Designing a minibinder against a gammaproteobacterial transcriptional regulator

How does a small helical protein grip a surface where greasy and polar groups sit side by side? This site, on a transcriptional regulator from Gammaproteobacteria, mixes valines, isoleucines and a proline with asparagine, serine and aspartate. A binder has to cover the hydrocarbon without leaving polar groups buried and unpaired.

The target sequence, possibly one domain of the protein, is: MNCNPINWEDVPYTPSKYDDVTVPNGVVSIIVDQDVSILAAWRIYRGLSQYEVAEKLNTAQSTVSQWEASDRPQKRTREKLAALYNCTPEQLIP

The starting binder, 77 residues long, is: GEEEEEEEESEEEREEARRMLRELIRIVLRMLADPAISEEIKRELNEILWEALMAYQGHHPGFPVQVLSMKVLRVLQ

A model of the two together, with the target as the first chain:
């Protein structure tokens, strides 16, 4: 007999309006310490070079650099990176 | 001549504001990493962190750093 996960009393609690888009604190730290885009911060957070990302996505390193410099990365690009960085495409919106 | 102030202080003021926001973000990050802080306080700090990050990145003319600093102080009381 096991019902532990379901028995948690959900105190009525209004979630923050930012719950769907927040990123790990380590990513925020990289953004402000290195003054880089959110895409670059996620890559650094996962310990990847631009070259490694390019190889994993079968593209050029210059393309990865271009994505990281963009203030409006395409949704398709964010989906590929989200899968690689193990996050959601919404967490990659600048 | 006359005193025509086309100084670059608005750019320097923006850089100073970004610097102050960065320091505020770092302070909030340290508090969020402190296991002694309650989950309710961490929830409030997370909201402040997100607002500070949005202001730092220039996506929205969010709250001034003074307002965000006062919110942090209020949470700590």
């Amino acid at each position: 007999m096991n019902c532990n996960p379901i028995n948690w009393e959900d105190v009525p609690y209004t979630p923050s309006k930012y719950d769907d888009v927040t990123v790990p604190n380590g990513v925020v730290s990289i953004i402000v310490d290195q003054d880089v885009s959110i895409l670059a911060a996620w890559r650094i957070y996962r310990g990847l070079s631009q070259y490694e990302v390019a190889e994993k996505l079968n593209t050029a390193q210059s393309t990865v650099s271009q994505w990281e410099a963009s203030d409006r990365p395409q949704k398709r690009t964010r989906e590929k990176l989200a899968a690689l960085y193990n996050c959601t495409p919404e967490q990659l919106i600048p | 001549g006359e005193e025509e102030e086309e100084e670059e202080e608005s750019e320097e003021e923006r850089e100073e504001a970004r610097r102050m926001l960065r320091e505020l973000i770092r302070i909030v990050l340290r508090m969020l990493a402190d296991p002694a802080i309650s989950e309710e306080i961490k929830r409030e700090l997370n909201e402040i962190l997100w607002e500070a990050l949005m202001a730092y990145q220039g996506h929205h003319p969010g709250f001034p750093v003074q307002v965000l600093s006062m919110k942090v102080l209020r949470v700590l009381q």

All structures and binding changes here are computed, reflecting a prediction of each variant's interface rather than a measurement. Each round edits the current lead, initially the starting binder, and is judged against it.

Q: What do L29F, L49A, E51D and L53S do together? Binder Leu29, in helix 1, rests against target Asn25, Val28 and Ser29. In helix 2, Leu49 grazes target Asn25 and Val28, Glu51 meets target Tyr18, and Leu53 covers target Val28 and Ile31.

A: Predicted affinity is far lower, and no reliable binding arrangement emerges. Shrinking two leucines while enlarging a third probably spoils the fit around target Val28.

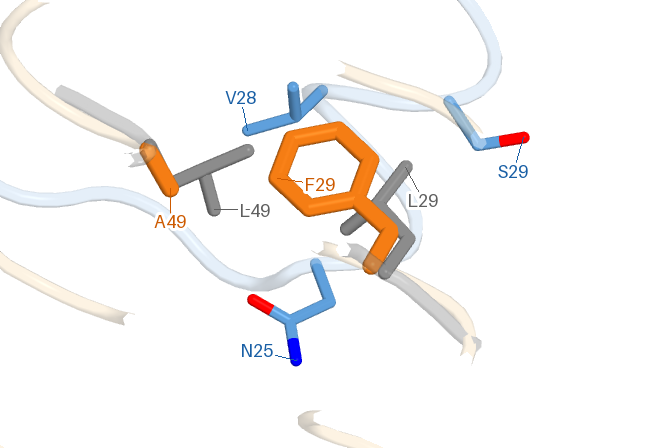
L29F and L49A are overlaid near target Asn25, Val28 and Ser29, with old side chains gray, new ones orange and target residues blue. Dashes in these pictures mark polar contacts in a single prediction; the description keeps to bonds found in a majority of the models.

Q: How about R18Y, R26E, L29Y and R43K? Binder Arg18 and Arg26, in helix 1, form salt bridges with target Asp35 and Asp33 respectively. Leu29 sits as before, and Arg43 in helix 2 brushes target Tyr13.

A: The set is expected to reduce affinity sharply, and the binder cannot be placed with confidence. Removing both bridging arginines, putting an acid near target Asp33 and enlarging position 29 could each contribute.

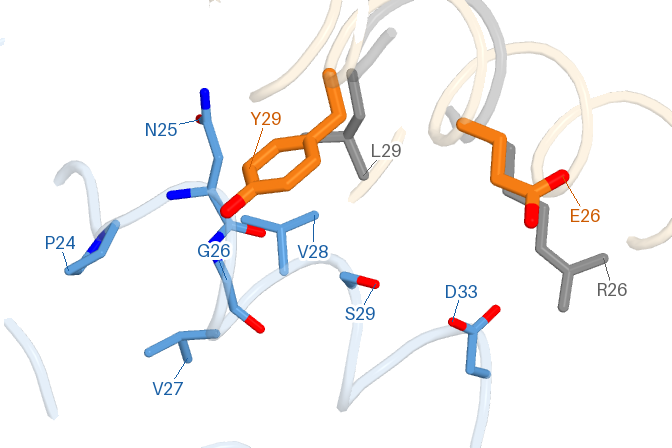
The overlay shows L29Y and R26E with target Asn25, Val28, Ser29 and Asp33.

Q: What follows from I25F, L49V and L53V? Binder Ile25, in helix 1, leans on target Val32, while Leu49 and Leu53 face target Val28.

A: These edits are predicted to impair binding severely, leaving the docking uncertain. All are hydrophobic swaps, so shape may be the issue: valine has less reach than leucine and favors helices less, while phenylalanine needs more room than isoleucine.

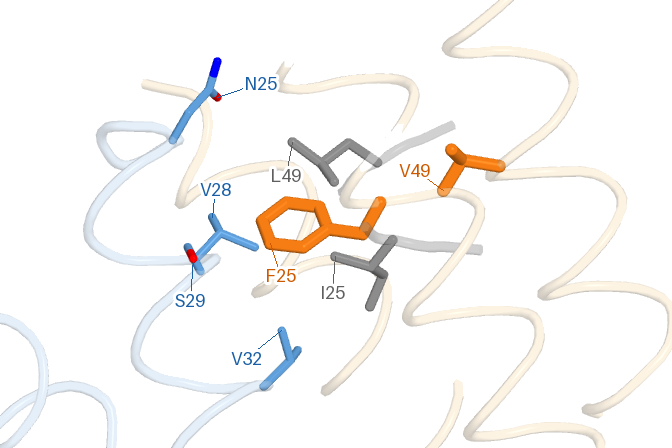
I25F and L49V are superposed beside target Asn25, Val28, Ser29 and Val32.

Q: What is the effect of Y56F with H59G? Binder Tyr56, in helix 2, touches target Val32 and hydrogen-bonds to target Asp35. His59, in the following loop, lies against target Pro94 and hydrogen-bonds to its backbone.

A: The pair is expected to hurt and is dropped. Phe56 contacts target Ile31, and Gly59 makes no lasting contact. Binder Arg22 gains a hydrogen bond to the target's Val32 backbone, which apparently does not offset the lost interactions.

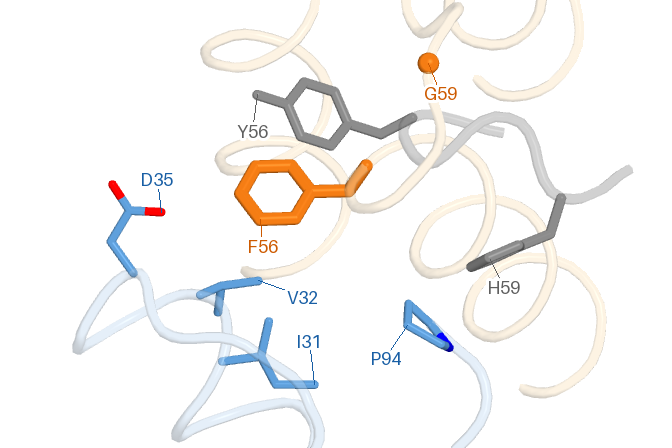
Y56F and H59G appear with target Ile31, Val32, Asp35 and Pro94.

Q: How does the binder respond to G1S, N46Q and G58R? Asn46, in helix 2, only just reaches target Asn25. Neither Gly1 at the chain's start nor Gly58 at the end of helix 2 has a steady contact.

A: Predicted affinity is higher, and this becomes the current lead. Gln46 hydrogen-bonds to target Asn25, plausibly because its extra methylene brings the amide within range. Binder Gln57 now meets target Pro94. Ser1 and Arg58 make no steady contact, though replacing a glycine could firm up helix 2, so no one edit can take the credit.

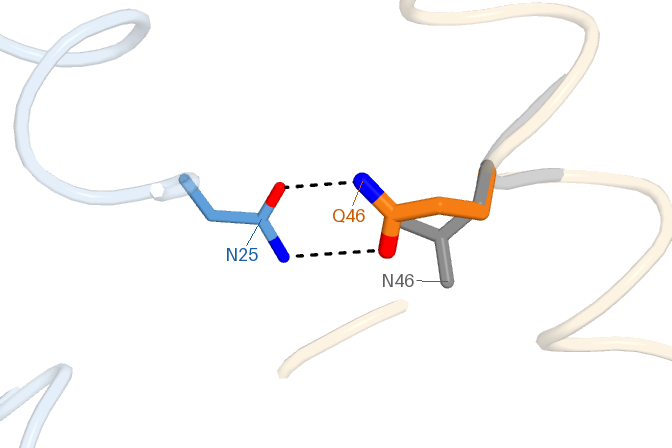
An overlay shows N46Q beside target Asn25.

Q: What comes of R22H, L29F and R43I? Binder Arg22, in helix 1, lies on target Val32. Leu29 now touches target Trp8 as well as Asn25, Val28 and Ser29, and Arg43 skims target Thr14.

A: The trio is predicted to destabilize the complex greatly, with no trustworthy structure to inspect. Histidine lacks arginine's reach, and a rigid ring at position 29 may fit poorly against the target helix.

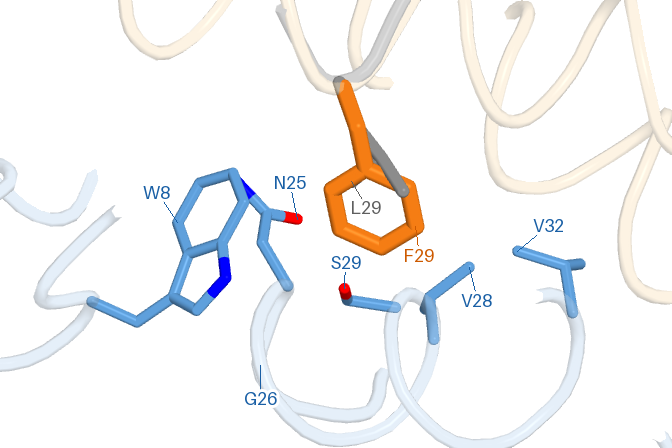
L29F is superposed among target Trp8, Asn25, Val28, Ser29 and Val32.

Q: And L29F paired with L53V? Both binder leucines contact target Val28, with Leu53 also covering target Ile31.

A: Predicted affinity falls steeply, and the binder finds no convincing position. Added bulk on one helix does not seem to compensate for lost bulk on the other.

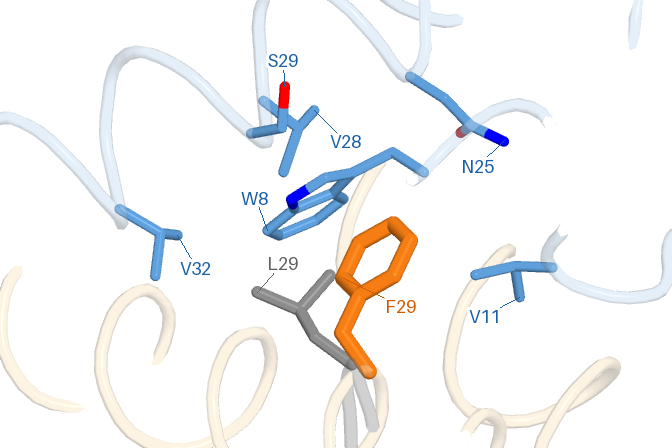
L29F is drawn with target Trp8, Val11, Asn25, Val28, Ser29 and Val32.

Q: What happens with R18L and L32W? Binder Arg18 pairs with target Asp35, while Leu32, late in helix 1, lightly touches target Val11 and Asn25.

A: This is expected to hurt badly, and the modelled docking is unreliable. Leucine cannot make the salt bridge, and a light contact at position 32 need not mean there is room for tryptophan.

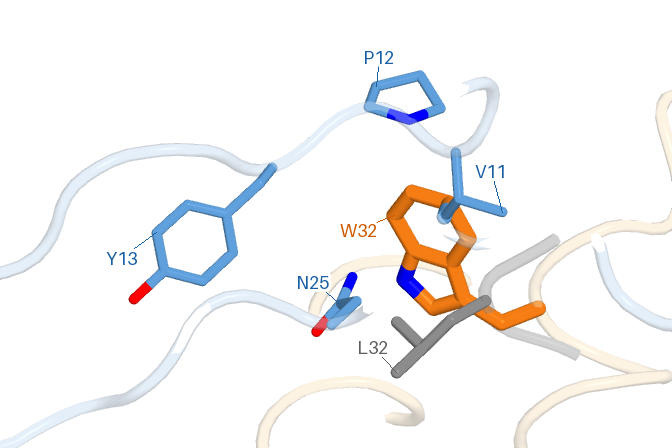
L32W is shown near target Val11, Pro12, Tyr13 and Asn25.

Q: Where do Q57L and P64V take the design? Binder Gln57, in helix 2, rests on target Pro94. Pro64, in helix 3, has no steady target contact.

A: They are expected to enhance affinity, and both enter the current lead. Leu57 keeps the contact with target Pro94, whose hydrocarbon ring probably suits leucine better than an amide. Val64 stays off the interface, though an indirect contribution is possible.

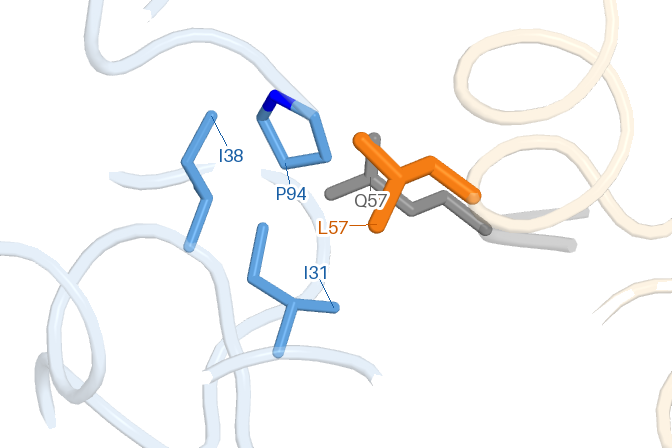
Q57L appears beside target Ile31, Ile38 and Pro94.

Q: What about E6D, R26A, W50Q and Y56W? Binder Glu6, in a loop, has no steady contact. Arg26 pairs with target Asp33 and hydrogen-bonds to the Val32 backbone. Trp50, in helix 2, covers target Tyr18, Thr22 and Val23. Tyr56 touches target Ile31 and Val32 and hydrogen-bonds to Asp35.

A: The combination is predicted to improve binding and becomes the current lead. Gln50 touches target Thr22 and hydrogen-bonds to the Val23 backbone, Trp56 lies on target Val32, and Asp6 and Ala26 make no steady contact. Binder Leu53 gains target Val23, while Leu29 loses target Val28 and Ala33 loses target Trp8. Pairing a backbone group in the target's loop may outweigh these losses, but the edits are not tested separately.

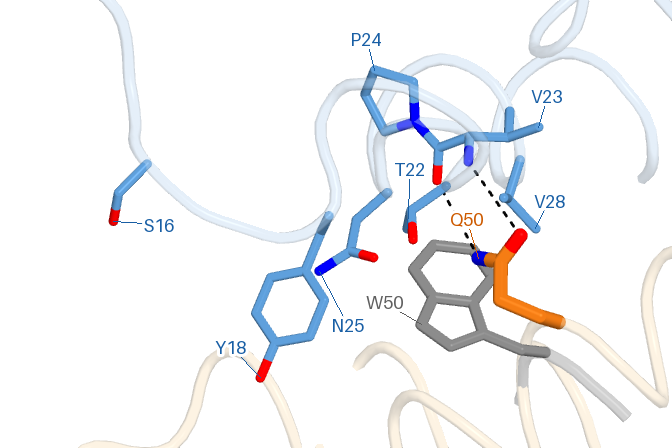
W50Q is drawn with target Tyr18, Thr22, Val23 and their neighbors.

Q: What do E11P and A26R bring? Binder Glu11 and Ala26, both in helix 1, lack steady target contacts.

A: Predicted affinity is lower, so the current lead stands. Arg26 restores the salt bridge to target Asp33, and binder Leu29 regains target Val28, but Gln50 loses target Thr22 and Val23. That may be a poor trade, or Pro11, which makes no contact, may disturb its helix.

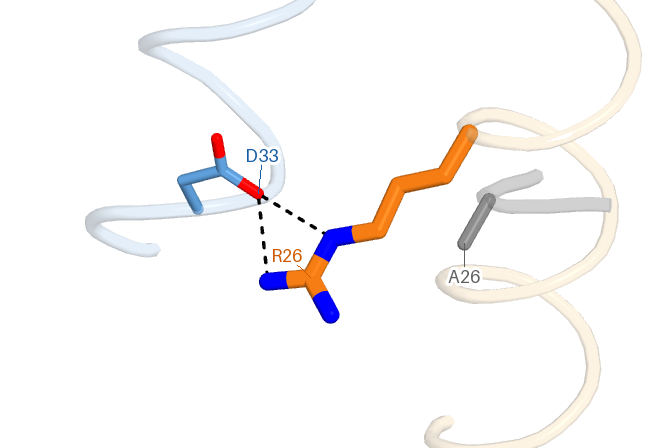
A26R is shown with target Asp33.

Q: How do I25M and L57F fare? Binder Ile25 contacts target Val32, and Leu57 now sits against target Ile38 and Pro94.

A: They are expected to reduce affinity greatly. Met25 still touches target Val32, and Phe57 adds target Ile31, but the binder shifts. Although Leu29 regains target Val28, Arg18 loses target Asp35, Leu53 loses target Ile31 and Trp56 loses target Val32. The larger ring may wedge the binder out of place.

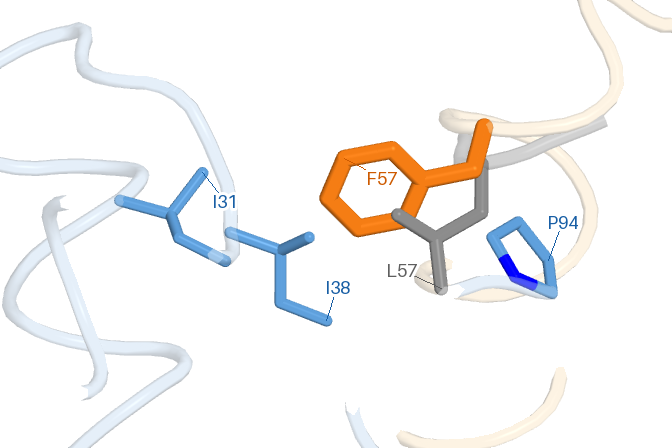
The overlay shows L57F with target Ile31, Ile38 and Pro94.

Q: What results from R18L with R43V? Binder Arg18 still bridges to target Asp35, whereas Arg43 now has no steady contact.

A: The pair is predicted to impair binding and is set aside. Neither new residue engages the target, and binder Arg58 loses a hydrogen bond it makes in the current lead to the target's Pro94 backbone. The missing salt bridge is the likeliest cause. The drop is milder than when R18L accompanies L32W in an earlier lead, hinting that the tryptophan carries its own cost.

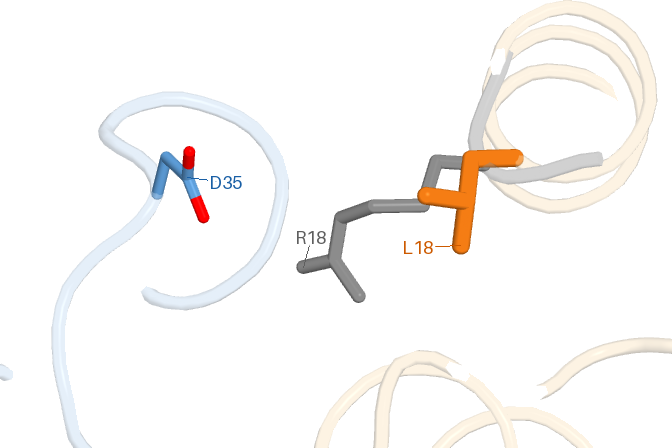
R18L appears near target Asp35.

Q: What of A36R, P61L and L73R? Binder Ala36 and Pro61 lie in loops and Leu73 in helix 3, all without steady target contacts.

A: They are expected to hurt and are not kept. The new residues also stay off the target, yet binder Gln50 loses its hold on target Thr22 and Val23. The contacts do not explain why, though a change in the binder's own fold is possible.

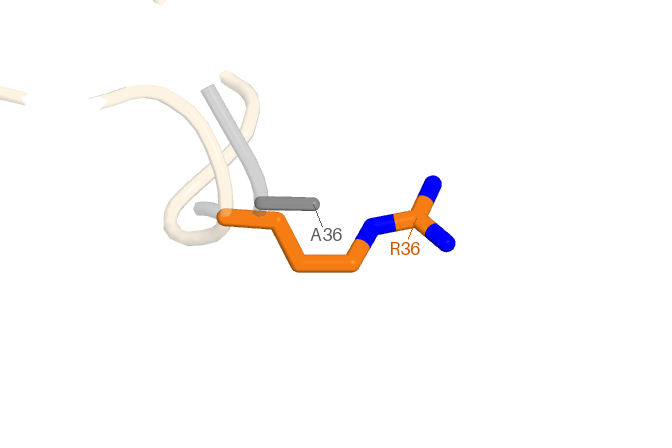
A36R is shown with no target residue close enough to draw.

Q: How do R22H, L29K and Q46F play out? Binder Arg22 hydrogen-bonds to the target's Val32 backbone, Leu29 touches target Asn25 and Ser29, and Gln46 hydrogen-bonds to target Asn25.

A: Predicted affinity is much lower, and no dependable complex is modelled. Phenylalanine cannot replace glutamine's hydrogen bond, histidine may fall short of the backbone, and lysine may bury an unpaired charge.

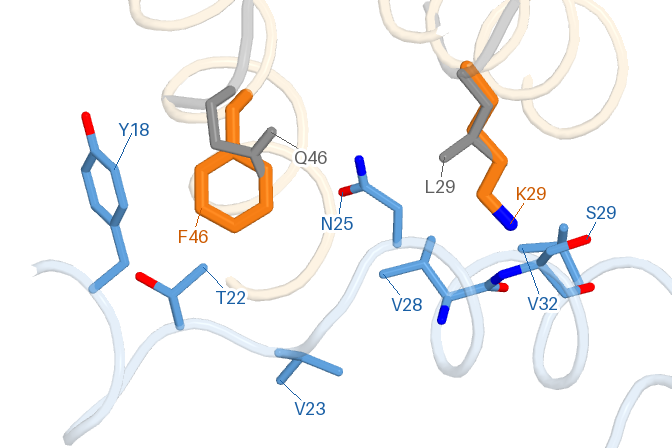
Q46F and L29K are overlaid near target Thr22, Val23, Asn25, Val28 and Ser29.

Q: What do Q46V and W56R change? Binder Gln46 is paired with target Asn25, and Trp56 covers target Val32.

A: They are predicted to destabilize the complex severely, leaving the binder's placement in doubt. Valine offers no side-chain hydrogen bond, and flexible, charged arginine is probably a poor cover for a hydrophobic patch.

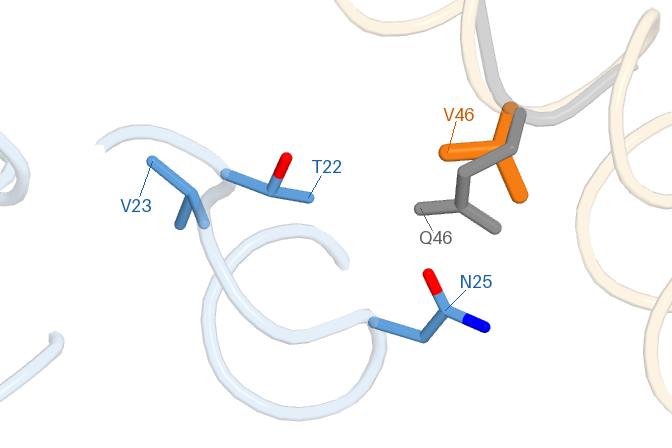
Q46V is superposed beside target Thr22, Val23 and Asn25.

Q: What is the outcome of L29F with M54L? Binder Leu29 rests on target Asn25 and Ser29, and Met54, in helix 2, grazes target Ile93 and Pro94.

A: A large loss of affinity is predicted. Phe29 keeps both neighbors and adds target Trp8, Leu54 just brushes target Pro94, and the binder shifts. Because M54L is a mild change at a marginal contact, the ring at position 29 is the likelier cause.

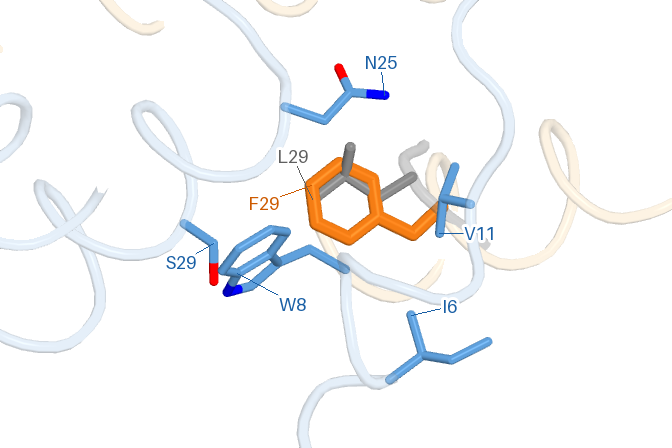
An overlay shows L29F with target Ile6, Trp8, Val11, Asn25 and Ser29.

The best design is the lead from round 10, carrying G1S, E6D, R26A, N46Q, W50Q, Y56W, Q57L, G58R and P64V. Its predicted affinity is far higher than the starting binder's, and its interface is modelled with confidence.

Its sequence is: SEEEEDEEESEEEREEARRMLRELIAIVLRMLADPAISEEIKRELQEILQEALMAWLRHHPGFVVQVLSMKVLRVLQ

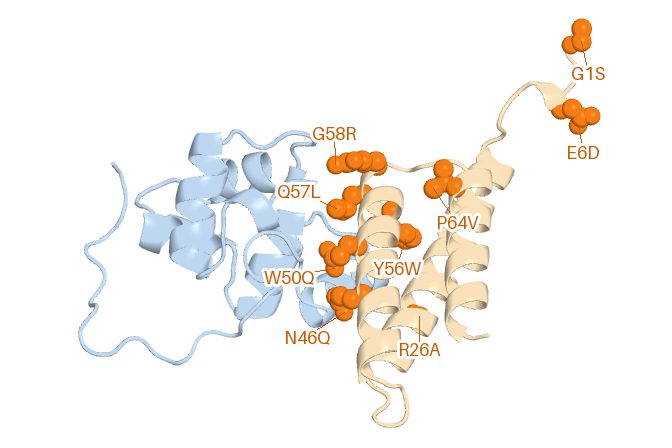
The whole final complex shows the target in pale blue, the binder in pale orange and side chains that differ from the start as orange spheres.

For this target, the predictions favor a closely fitted hydrophobic center. Binder Ile25 and an aromatic residue, here Trp56, cover target Val32. Leucines do the rest: Leu29 against target Asn25 and Ser29, Leu49 on Val28, Leu53 on Val23, Val28 and Ile31, and Leu57 on Ile38 and Pro94.

Around that center they favor long polar side chains. Binder Gln46 hydrogen-bonds to target Asn25 and Gln50 to the Val23 backbone. Arg18 pairs with target Asp35, while Arg22 and Arg58 reach the target backbone at Val32 and Pro94 respectively. A salt bridge to target Asp33 appears dispensable.

The predictions argue against replacing binder Leu29, since every variant that does so fares far worse. They also caution against shrinking Leu49 or Leu53, adding large rings at 25, 32 or 57, putting a charge at 56, and making 18 or 46 hydrophobic. Each of these edits comes with others, so the preferences remain inferences.